The target was the small subunit of exodeoxyribonuclease 7 from Desulfobacteraceae.

Target sequence: MPRKKTFESTLMQLEEIVRELESGTLTLEESIKKFETGMACSKYCLQTLDKTEKKITLLMKDSQGDLVEEPFNHES

Starting nanobody, numbered sequentially along the chain: QVQLVESGGGLVQAGGSLRLSCAASGFTGDIFSMHWYRQAPGKEREWVAAIQADDGSTHYADSVKGRFTISRDNAKNTVYLQMNSLKPEDTAVYYCNVLAMPDDGPFDHYWGQGTQVTVSA

Co-folded model of the target and the binder:
């Protein structure tokens, strides 16, 4: 798993970037740089969440005996 | 911290070729994307090319498509810009830029100091 401090600090950075972009106070060049940085922060956070979700889903399938035929799983 | 060292600029005749290099030194964090930009005197800074670190996909400005190729060396923290069929309008200072997260800091843009490319008629 990614380290929680790095994920949390990146999420906080993304939140601050969004506030700055929404404030209307940035020059054009500042806005372009902030937007690019926000995209990188967002991509990192989403990739981290996706990896975590996949690990949790695998563990839940193992605890259910791997034979569940429910519609949202394709195990049957 | 990421530090960027550009090389390969110079004076060349129209129709000639140059290869720019950008070596990241002190790299300890994740690089998300690497870019080349250029700026001619009295003009707006212009994006030239990008390469994504995660899948290696490349993108180019229309003005350089088919003439310039961005690439990276997987064994080194180095990105290249191969410039072929150079034209006088390619004359500019070329900047390397990376978007990266160092171990002890936030995501940020890191810029090289630039390398001059001059294309004479």
């Amino acid at each position: 798993m990614p380290r929680k401090k790095t994920f949390e600090s990146t999420l906080m950075q993304l939140e601050e970037i969004v506030r700055e972009l929404e404030s209307g106070t940035l020059t054009l060049e500042e806005s372009i740089k902030k937007f690019e940085t926000g995209m990188a922060c967002s991509k990192y956070c989403l990739q981290t969440l996706d990896k975590t979700e996949k690990k949790i889903t695998l563990l839940m399938k193992d605890s259910q005996g791997d034979l569940v035929e429910e519609p949202f799983n394709h195990e049957s | 911290q990421v530090q960027l060292v550009e090389s390969g600029g110079g004076l060349v005749q129209a129709g000639g070729s140059l290869r720019l290099s950008c070596a990241a030194s002190g790299f300890t964090g994740d690089i998300f994307s690497m870019h080349w930009y250029r700026q001619a005197p009295g003009k707006e800074r212009e994006w030239v090319a990008a390469i994504q670190a995660d899948d290696g996909s490349t993108h180019y400005a229309d003005s350089v498509k088919g003439r310039f190729t961005i690439s990276r060396d997987n064994a080194k923290n180095t990105v290249y810009l191969q410039m072929n069929s150079l034209k006088p309008e390619d004359t500019a200072v070329y900047y390397c830029n990376v978007l990266a997260m160092p171990d002890d800091g936030p995501f940020d843009h890191y810029w090289g100091q630039g390398t001059q490319v001059t294309v004479s008629a």

All structures and binding effects described here were predicted by computation, and none was measured.

## Trial 1: position 109

The starting nanobody served as the template, and the mutation was H to G at position 109, in CDR3. H109 had rested against the target's K33 and E36, hydrogen bonding to the K33 backbone and to E36. The variant was expected to be a weaker binder and was not carried forward. It could not be placed reliably on the target, but glycine has no side chain to make these contacts, and it may also have loosened the loop.

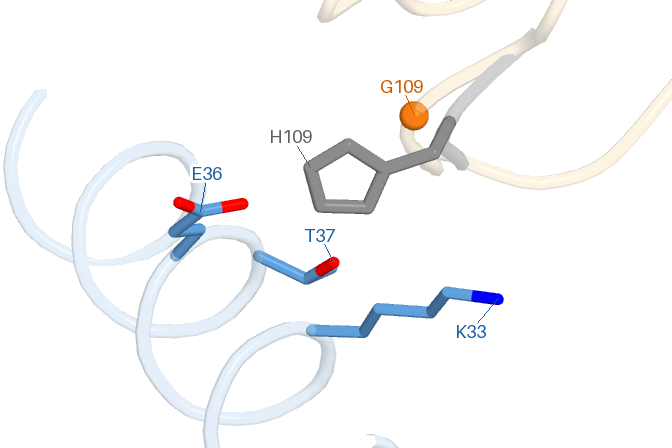
H to G at position 109, overlaid on the template's pose near target K33, E36 and T37, with the old side chain gray, the new residue orange and the target's residues blue. The close-ups each come from a single predicted structure, whose polar contacts are dashed; only those that persist from model to model count as bonds in the text.

## Trial 2: position 99

The mutation was L to Q at position 99, in CDR3, where leucine had lain against the target's helical residues E36, T37 and A40. It was predicted to be deleterious, so leucine stayed. No dependable complex emerged. Glutamine is close to leucine in size, but its amide needs hydrogen bonding partners and probably suited this snug site poorly.

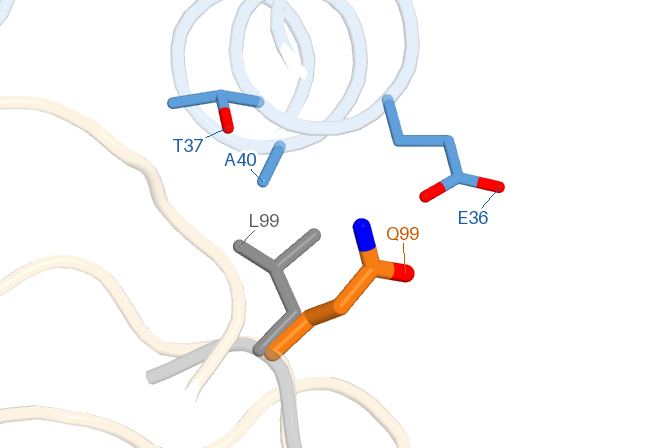
L to Q at position 99, overlaid on the template's pose beside target E36, T37 and A40.

## Trial 3: position 106

P to F at position 106 replaced a CDR3 proline that had leaned on the target's Q13. The change was predicted to be neutral and was not adopted. The variant's placement was uncertain, leaving no evidence that the larger ring had found anything useful to touch.

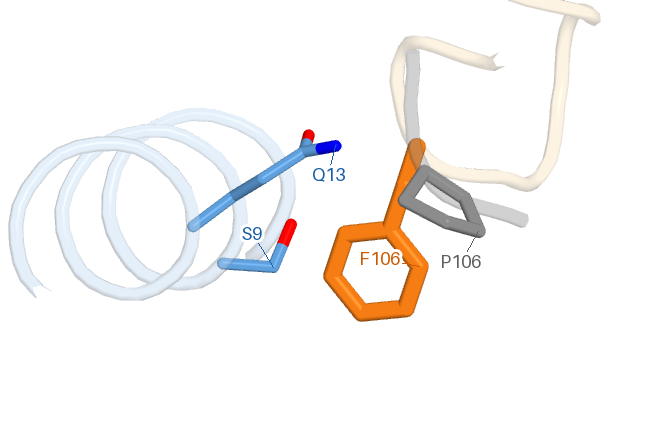
P to F at position 106, with target S9 and Q13.

## Trial 4: positions 54, 99 and 106

This trial combined D to N at position 54, L to D at position 99 and P to R at position 106. In CDR2, D54 had formed a salt bridge with the target's K43, while L99 had touched target E36, T37 and A40, and P106 had met target Q13. A weaker binder was expected, and the template was retained. The binding geometry was unresolved. Neutralizing position 54 and putting a negative charge near target E36 were both plausible costs, but no mutation could be blamed alone.

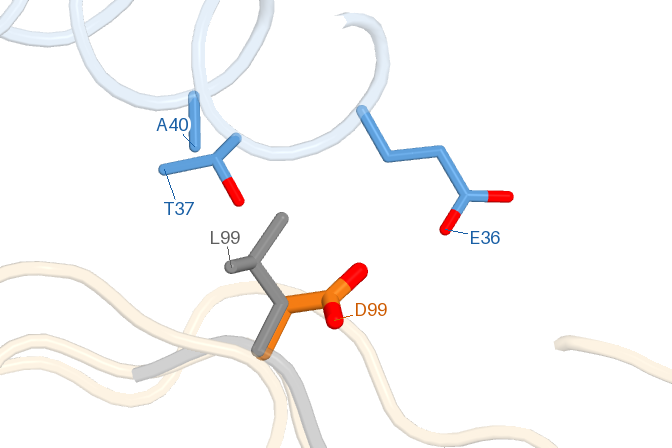
L to D at position 99, overlaid on the template's pose with target E36, T37 and A40.

## Trial 5: position 107

The mutation was F to M at position 107, in CDR3. The ring had contacted the target's T10, A40, C41 and Y44, and the residue's backbone had hydrogen bonded to target Q13. This variant was expected to be a stronger binder and became the template. M107 preserved the backbone bond and the contacts with A40 and C41, exchanging T10 and Y44 for T37. A flexible hydrophobic chain may have fitted among these small target side chains more comfortably than a rigid ring.

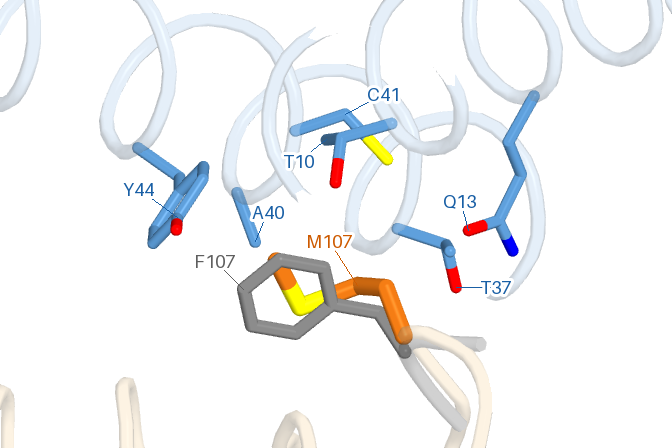
F to M at position 107, among target T10, Q13, T37, A40, C41 and Y44.

## Trial 6: positions 53, 102 and 107

The mutations were A to G at position 53, P to L at position 102 and M to F at position 107. Neither A53 in CDR2 nor P102 in CDR3 had touched the target consistently, whereas M107 had engaged target Q13, T37, A40 and C41. Together the changes were predicted to be neutral, and none was kept.

F107 recovered its earlier contacts, while G53 and L102 made no lasting ones. The nanobody settled differently, bringing its M101 against target T10, and its H109 traded a hydrogen bond to target E36 for one to T37. These adjustments may have offset the loss of methionine.

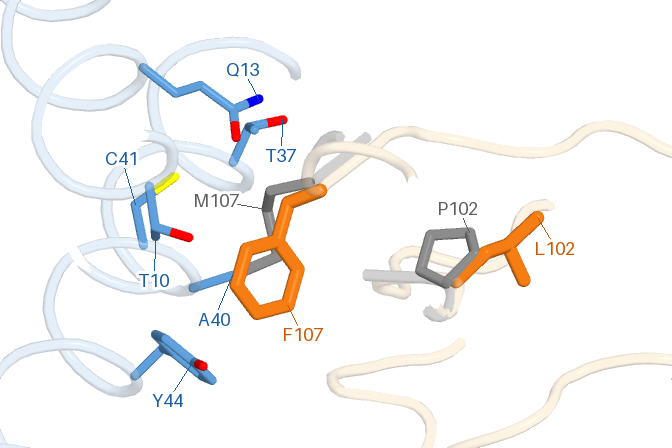
M to F at position 107 and P to L at position 102, with target T10, Q13, T37, A40, C41 and Y44.

## Trial 7: position 32

F to Y at position 32 added a hydroxyl to a CDR1 ring that, in this template, had rested on the target's A40, K43 and Y44. The mutation was predicted to be beneficial and was carried forward. Y32 still met A40 and K43 but no longer Y44, and it formed no new hydrogen bond to the target. The contacts did not explain the gain, though a hydroxyl might have suited the polar surroundings of K43.

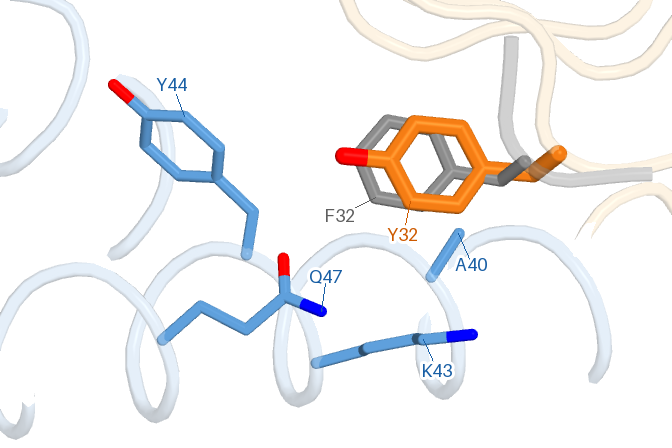
F to Y at position 32, near target A40, K43, Y44 and Q47.

## Trial 8: positions 35, 53 and 109

H to R at position 35 came with A to G at position 53 and H to Y at position 109. H35, in CDR1, had only grazed the target's E36, A53 had lacked a consistent partner, and H109 had both touched and hydrogen bonded to target K33 and E36. The combination was expected to be a stronger binder, and all three mutations entered the template.

R35 formed a salt bridge with E36, and the G53 backbone hydrogen bonded to target K43. Y109 lay against K33 and E36, retaining the hydrogen bond to E36 but not that to the K33 backbone. The binder's Y32 extended to target E36 and M39, and its T28 reached target Y44. Meanwhile, binder D54 lost its salt bridge to K43, and framework W111 parted from K33. Pairing the acidic E36 with arginine was a plausible benefit, but the credit belonged to the set.

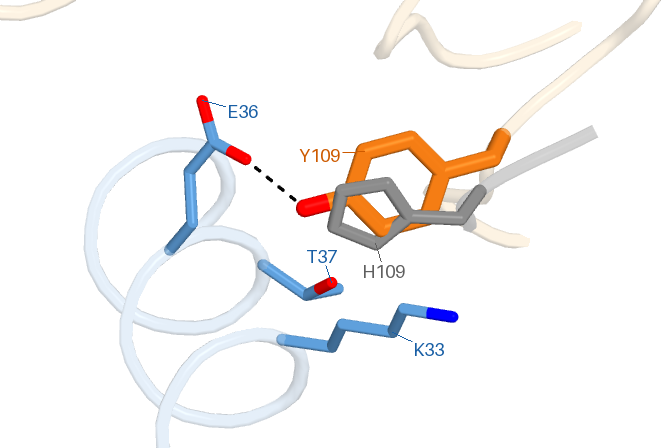
H to Y at position 109, beside target K33, E36 and T37.

## Trial 9: positions 32, 35 and 101

The mutations were Y to F at position 32, R to H at position 35 and M to N at position 101. Y32 had spanned the target's E36, M39, A40 and K43, R35 had paired with E36, and M101 in CDR3 had covered target T6, T10 and Y44. The set was predicted to be strongly deleterious and was dropped.

The nanobody moved on the target. F32 contacted A40, K43 and Y44, H35 had no consistent partner, and N101 turned to hydrogen bond with target K5. The binder also lost the T28 contact with Y44 and the hydrogen bonds from S33 to E36 and G53 to K43. Charge pairing and hydrophobic contact probably both suffered, in unknown proportions.

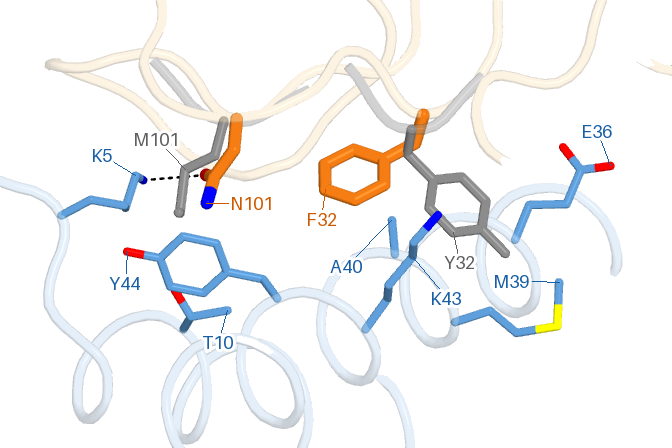
Y to F at position 32 and M to N at position 101, with target K5, T10, E36, M39, A40, K43 and Y44.

## Trial 10: position 107

M to E at position 107 altered the residue whose side chain had nestled against the target's T37, A40 and C41 and whose backbone had bonded to target Q13. The variant was expected to be a much weaker binder, so methionine remained. No reliable arrangement was found. This site had accommodated two hydrophobic residues, and burying a carboxylate there without a positive partner was probably costly.

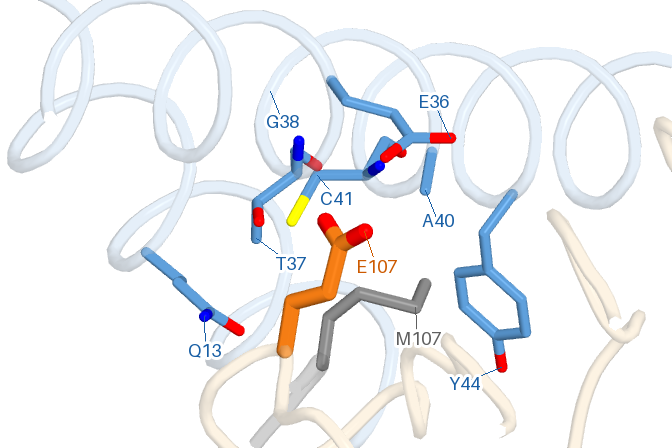
M to E at position 107, overlaid on the template's pose among target Q13, E36, T37, G38, A40, C41 and Y44.

## Trial 11: position 99

The mutation was L to M at position 99, where leucine had still contacted the target's E36, T37 and A40. Its effect was predicted to be neutral, and the template kept leucine. M99 held on to T37 and A40 but not E36. Similar size and hydrophobicity, which glutamine had only partly matched, apparently sufficed here.

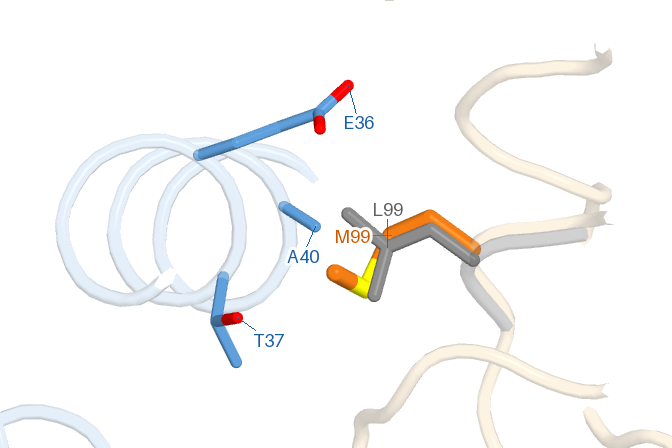
L to M at position 99, against target E36, T37 and A40.

## Trial 12: positions 35, 103 and 109

This trial joined R to Y at position 35, D to T at position 103 and Y to K at position 109. R35 had made a salt bridge to the target's E36, D103 in CDR3 had brushed target K4, and Y109 had lain along target K33 and E36, hydrogen bonding to the latter. A much weaker binder was expected, and the changes were discarded.

Y35 hydrogen bonded to E36, K109 took over the salt bridge, and T103 had no regular partner. The contact of position 109 with K33 disappeared, as did that of binder Y32 with E36. A salt bridge to E36 was thus not sufficient in itself. Its geometry and the surrounding packing may have mattered too, although the mutations were not separated.

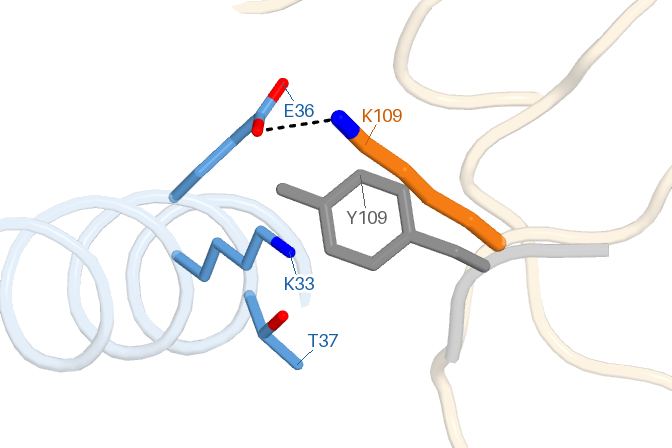
Y to K at position 109, near target K33, E36 and T37.

## Trial 13: position 30

D to I at position 30 changed a CDR1 residue that had made only glancing contact with the target's Q47. It was predicted to be strongly deleterious, and aspartate stayed. I30 touched Q47 just as lightly, so the direct contact explained little. However, binder Y32 lost target E36 and M39, and binder G53 lost its backbone bond to target K43. Aspartate may have supported a loop shape that a bulky, branched residue disturbed.

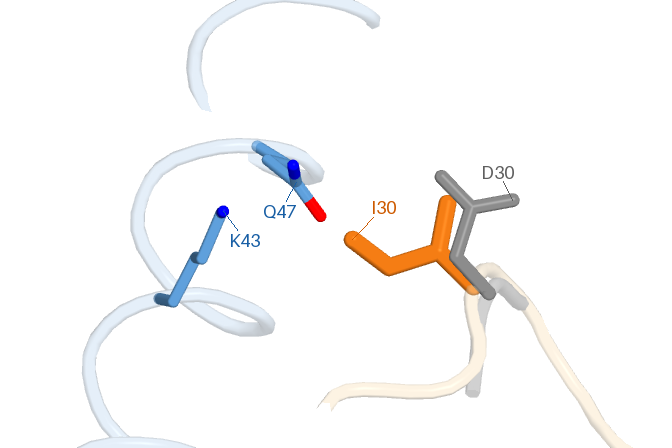
D to I at position 30, with target K43 and Q47.

## Trial 14: position 32

The mutation was Y to M at position 32, whose ring had covered the target's E36, M39, A40 and K43. The resulting nanobody was expected to be a far weaker binder and was set aside. M32 met A40, K43 and Y44, much as phenylalanine had, but missed E36 and M39. The bond from binder G53 to K43 also vanished. Hydrophobicity alone seemed insufficient, and tyrosine's broad ring and hydroxyl together may have seated this region.

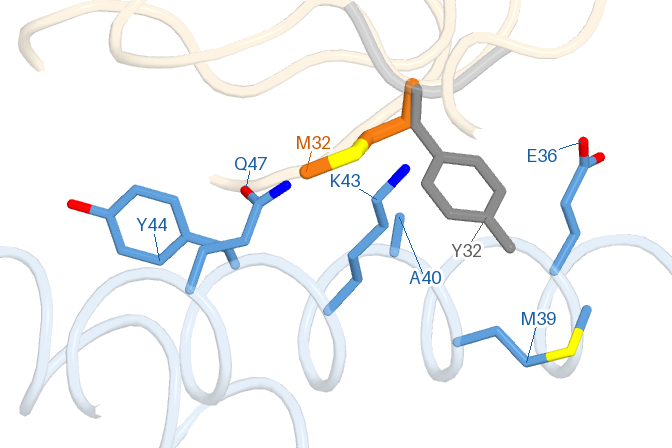
Y to M at position 32, with target E36, M39, A40, K43, Y44 and Q47.

## Trial 15: positions 32, 99 and 103

Y to R at position 32 was combined with L to M at position 99 and D to E at position 103. Y32 had rested on the target's E36, M39, A40 and K43, L99 on E36, T37 and A40, and D103 had skimmed target K4. The combination was predicted to be highly deleterious and was not kept. It yielded no trustworthy complex. Since M99 alone had been tolerated and the change at position 103 was conservative, suspicion fell on R32, which would have brought positive charge near target K43.

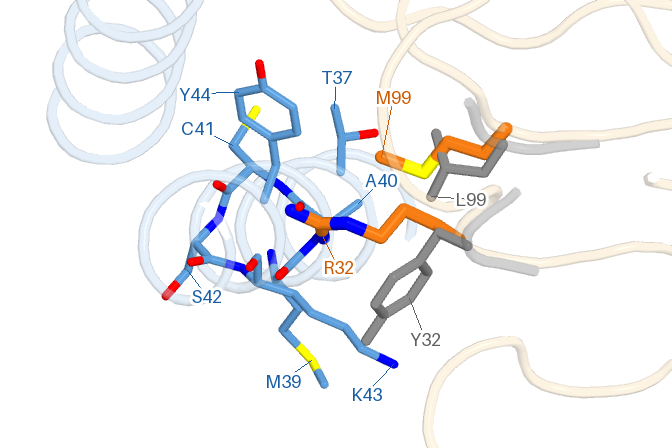
Y to R at position 32 and L to M at position 99, overlaid on the template's pose with target T37, M39, A40, C41, S42, K43 and Y44.

## Trial 16: position 103

D to E at position 103 was then tried alone, lengthening the side chain that had lightly touched the target's K4. The mutation was predicted to be neutral, leaving the template unchanged. E103 grazed target T6 instead, and binder T28 lost contact with target Y44. This peripheral position apparently accepted either acid, which further implicated R32 in the previous trial.

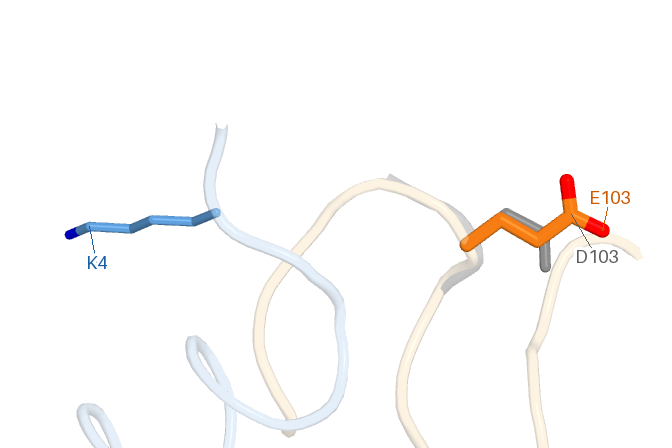
D to E at position 103, near target K4.

## Trial 17: position 99

The mutation was L to P at position 99, replacing the side chain that had met the target's E36, T37 and A40. This variant was expected to be a much weaker binder and was not adopted. Its position on the target remained uncertain. Proline has less reach than leucine and lacks a backbone NH, so it may have both left a gap and distorted the base of CDR3.

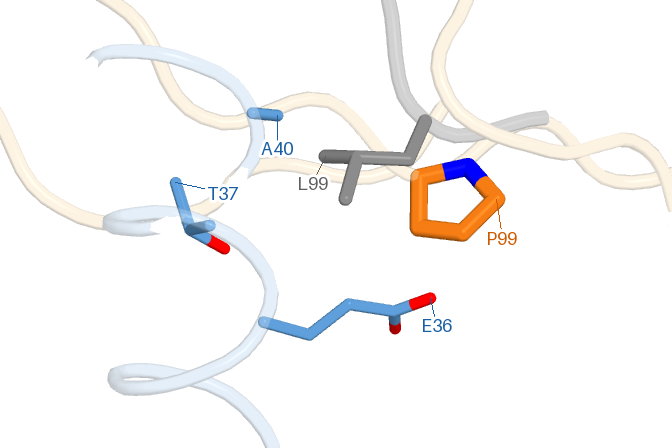
P in place of L at position 99, overlaid on the template's pose by target E36, T37 and A40.

## Trial 18: position 32

Y to K at position 32 exchanged the ring lying across the target's E36, M39, A40 and K43 for a flexible, charged chain. The change was predicted to be severely deleterious, and tyrosine was retained. No convincing binding mode emerged. Like arginine, lysine probably covered M39 and A40 poorly and risked repulsion from K43.

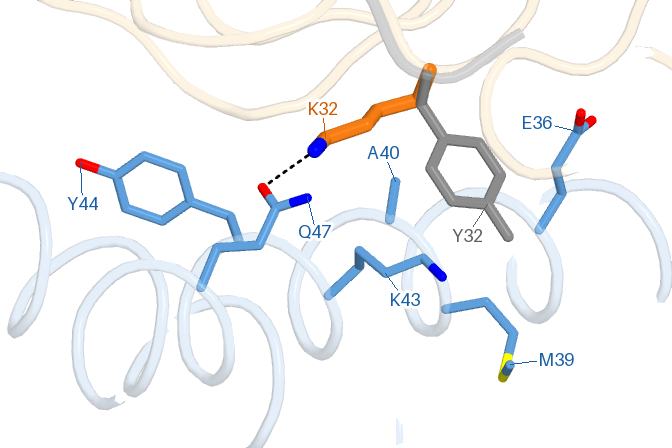
Y to K at position 32, overlaid on the template's pose with target E36, M39, A40, K43, Y44 and Q47.

## Trial 19: position 99

L to F at position 99 enlarged the residue set against the target's E36, T37 and A40. A far weaker binder was expected, so leucine remained. The complex could not be modelled with confidence. Because methionine had been tolerated, the likely difficulty was the bulk and rigidity of the ring in a confined space.

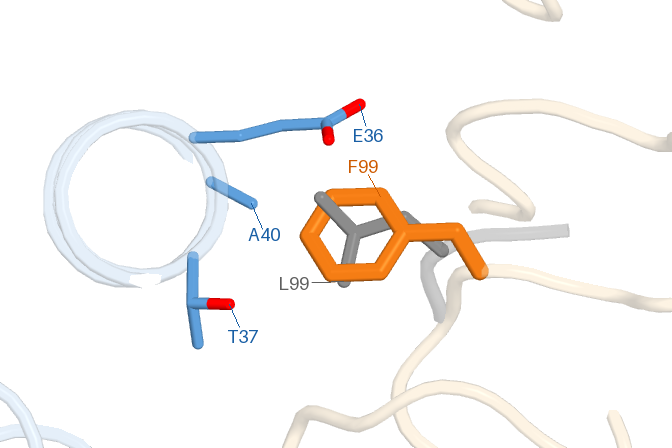
L to F at position 99, overlaid on the template's pose against target E36, T37 and A40.

## The design and its target

The best design overall was the template from trial 8: QVQLVESGGGLVQAGGSLRLSCAASGFTGDIYSMRWYRQAPGKEREWVAAIQGDDGSTHYADSVKGRFTISRDNAKNTVYLQMNSLKPEDTAVYYCNVLAMPDDGPMDYYWGQGTQVTVSA

It carried F to Y at position 32, H to R at position 35, A to G at position 53, F to M at position 107 and H to Y at position 109. It was expected to be a much stronger binder than the starting nanobody, although its modelled interface was only moderately certain.

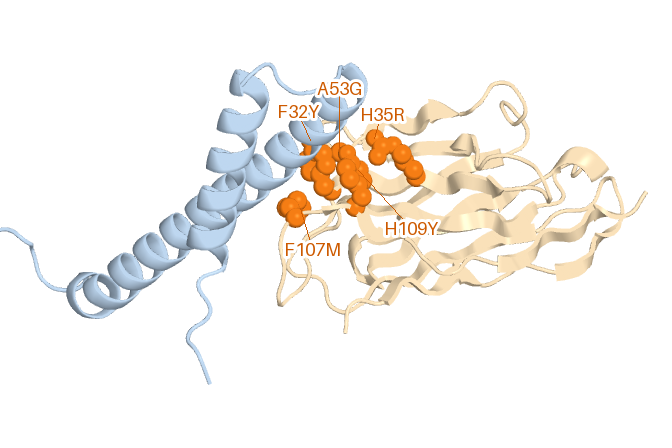
The whole final complex, with the target pale blue, the binder pale orange and the side chains that differ from the start as orange spheres.

The predictions favored hydrophobic side chains of moderate size over the target's T37, A40 and C41. Binder position 99 suited leucine or methionine, and position 107 favored methionine, with its backbone bonded to target Q13. Binder M101 covered the neighbouring target T6, T10 and Y44, though it was never varied alone. At position 32, tyrosine was preferred for spanning the target's E36, M39, A40 and K43.

The target's E36 was the polar centre, engaged by binder S33, R35 and Y109, while the binder's G53 backbone held target K43. The predictions supported R35, G53 and Y109 as a group. They argued against glutamine, proline or phenylalanine at binder position 99, glutamate at 107, glycine at 109, methionine or positive charge at 32, and isoleucine at 30, where aspartate seemed to matter despite hardly contacting the target.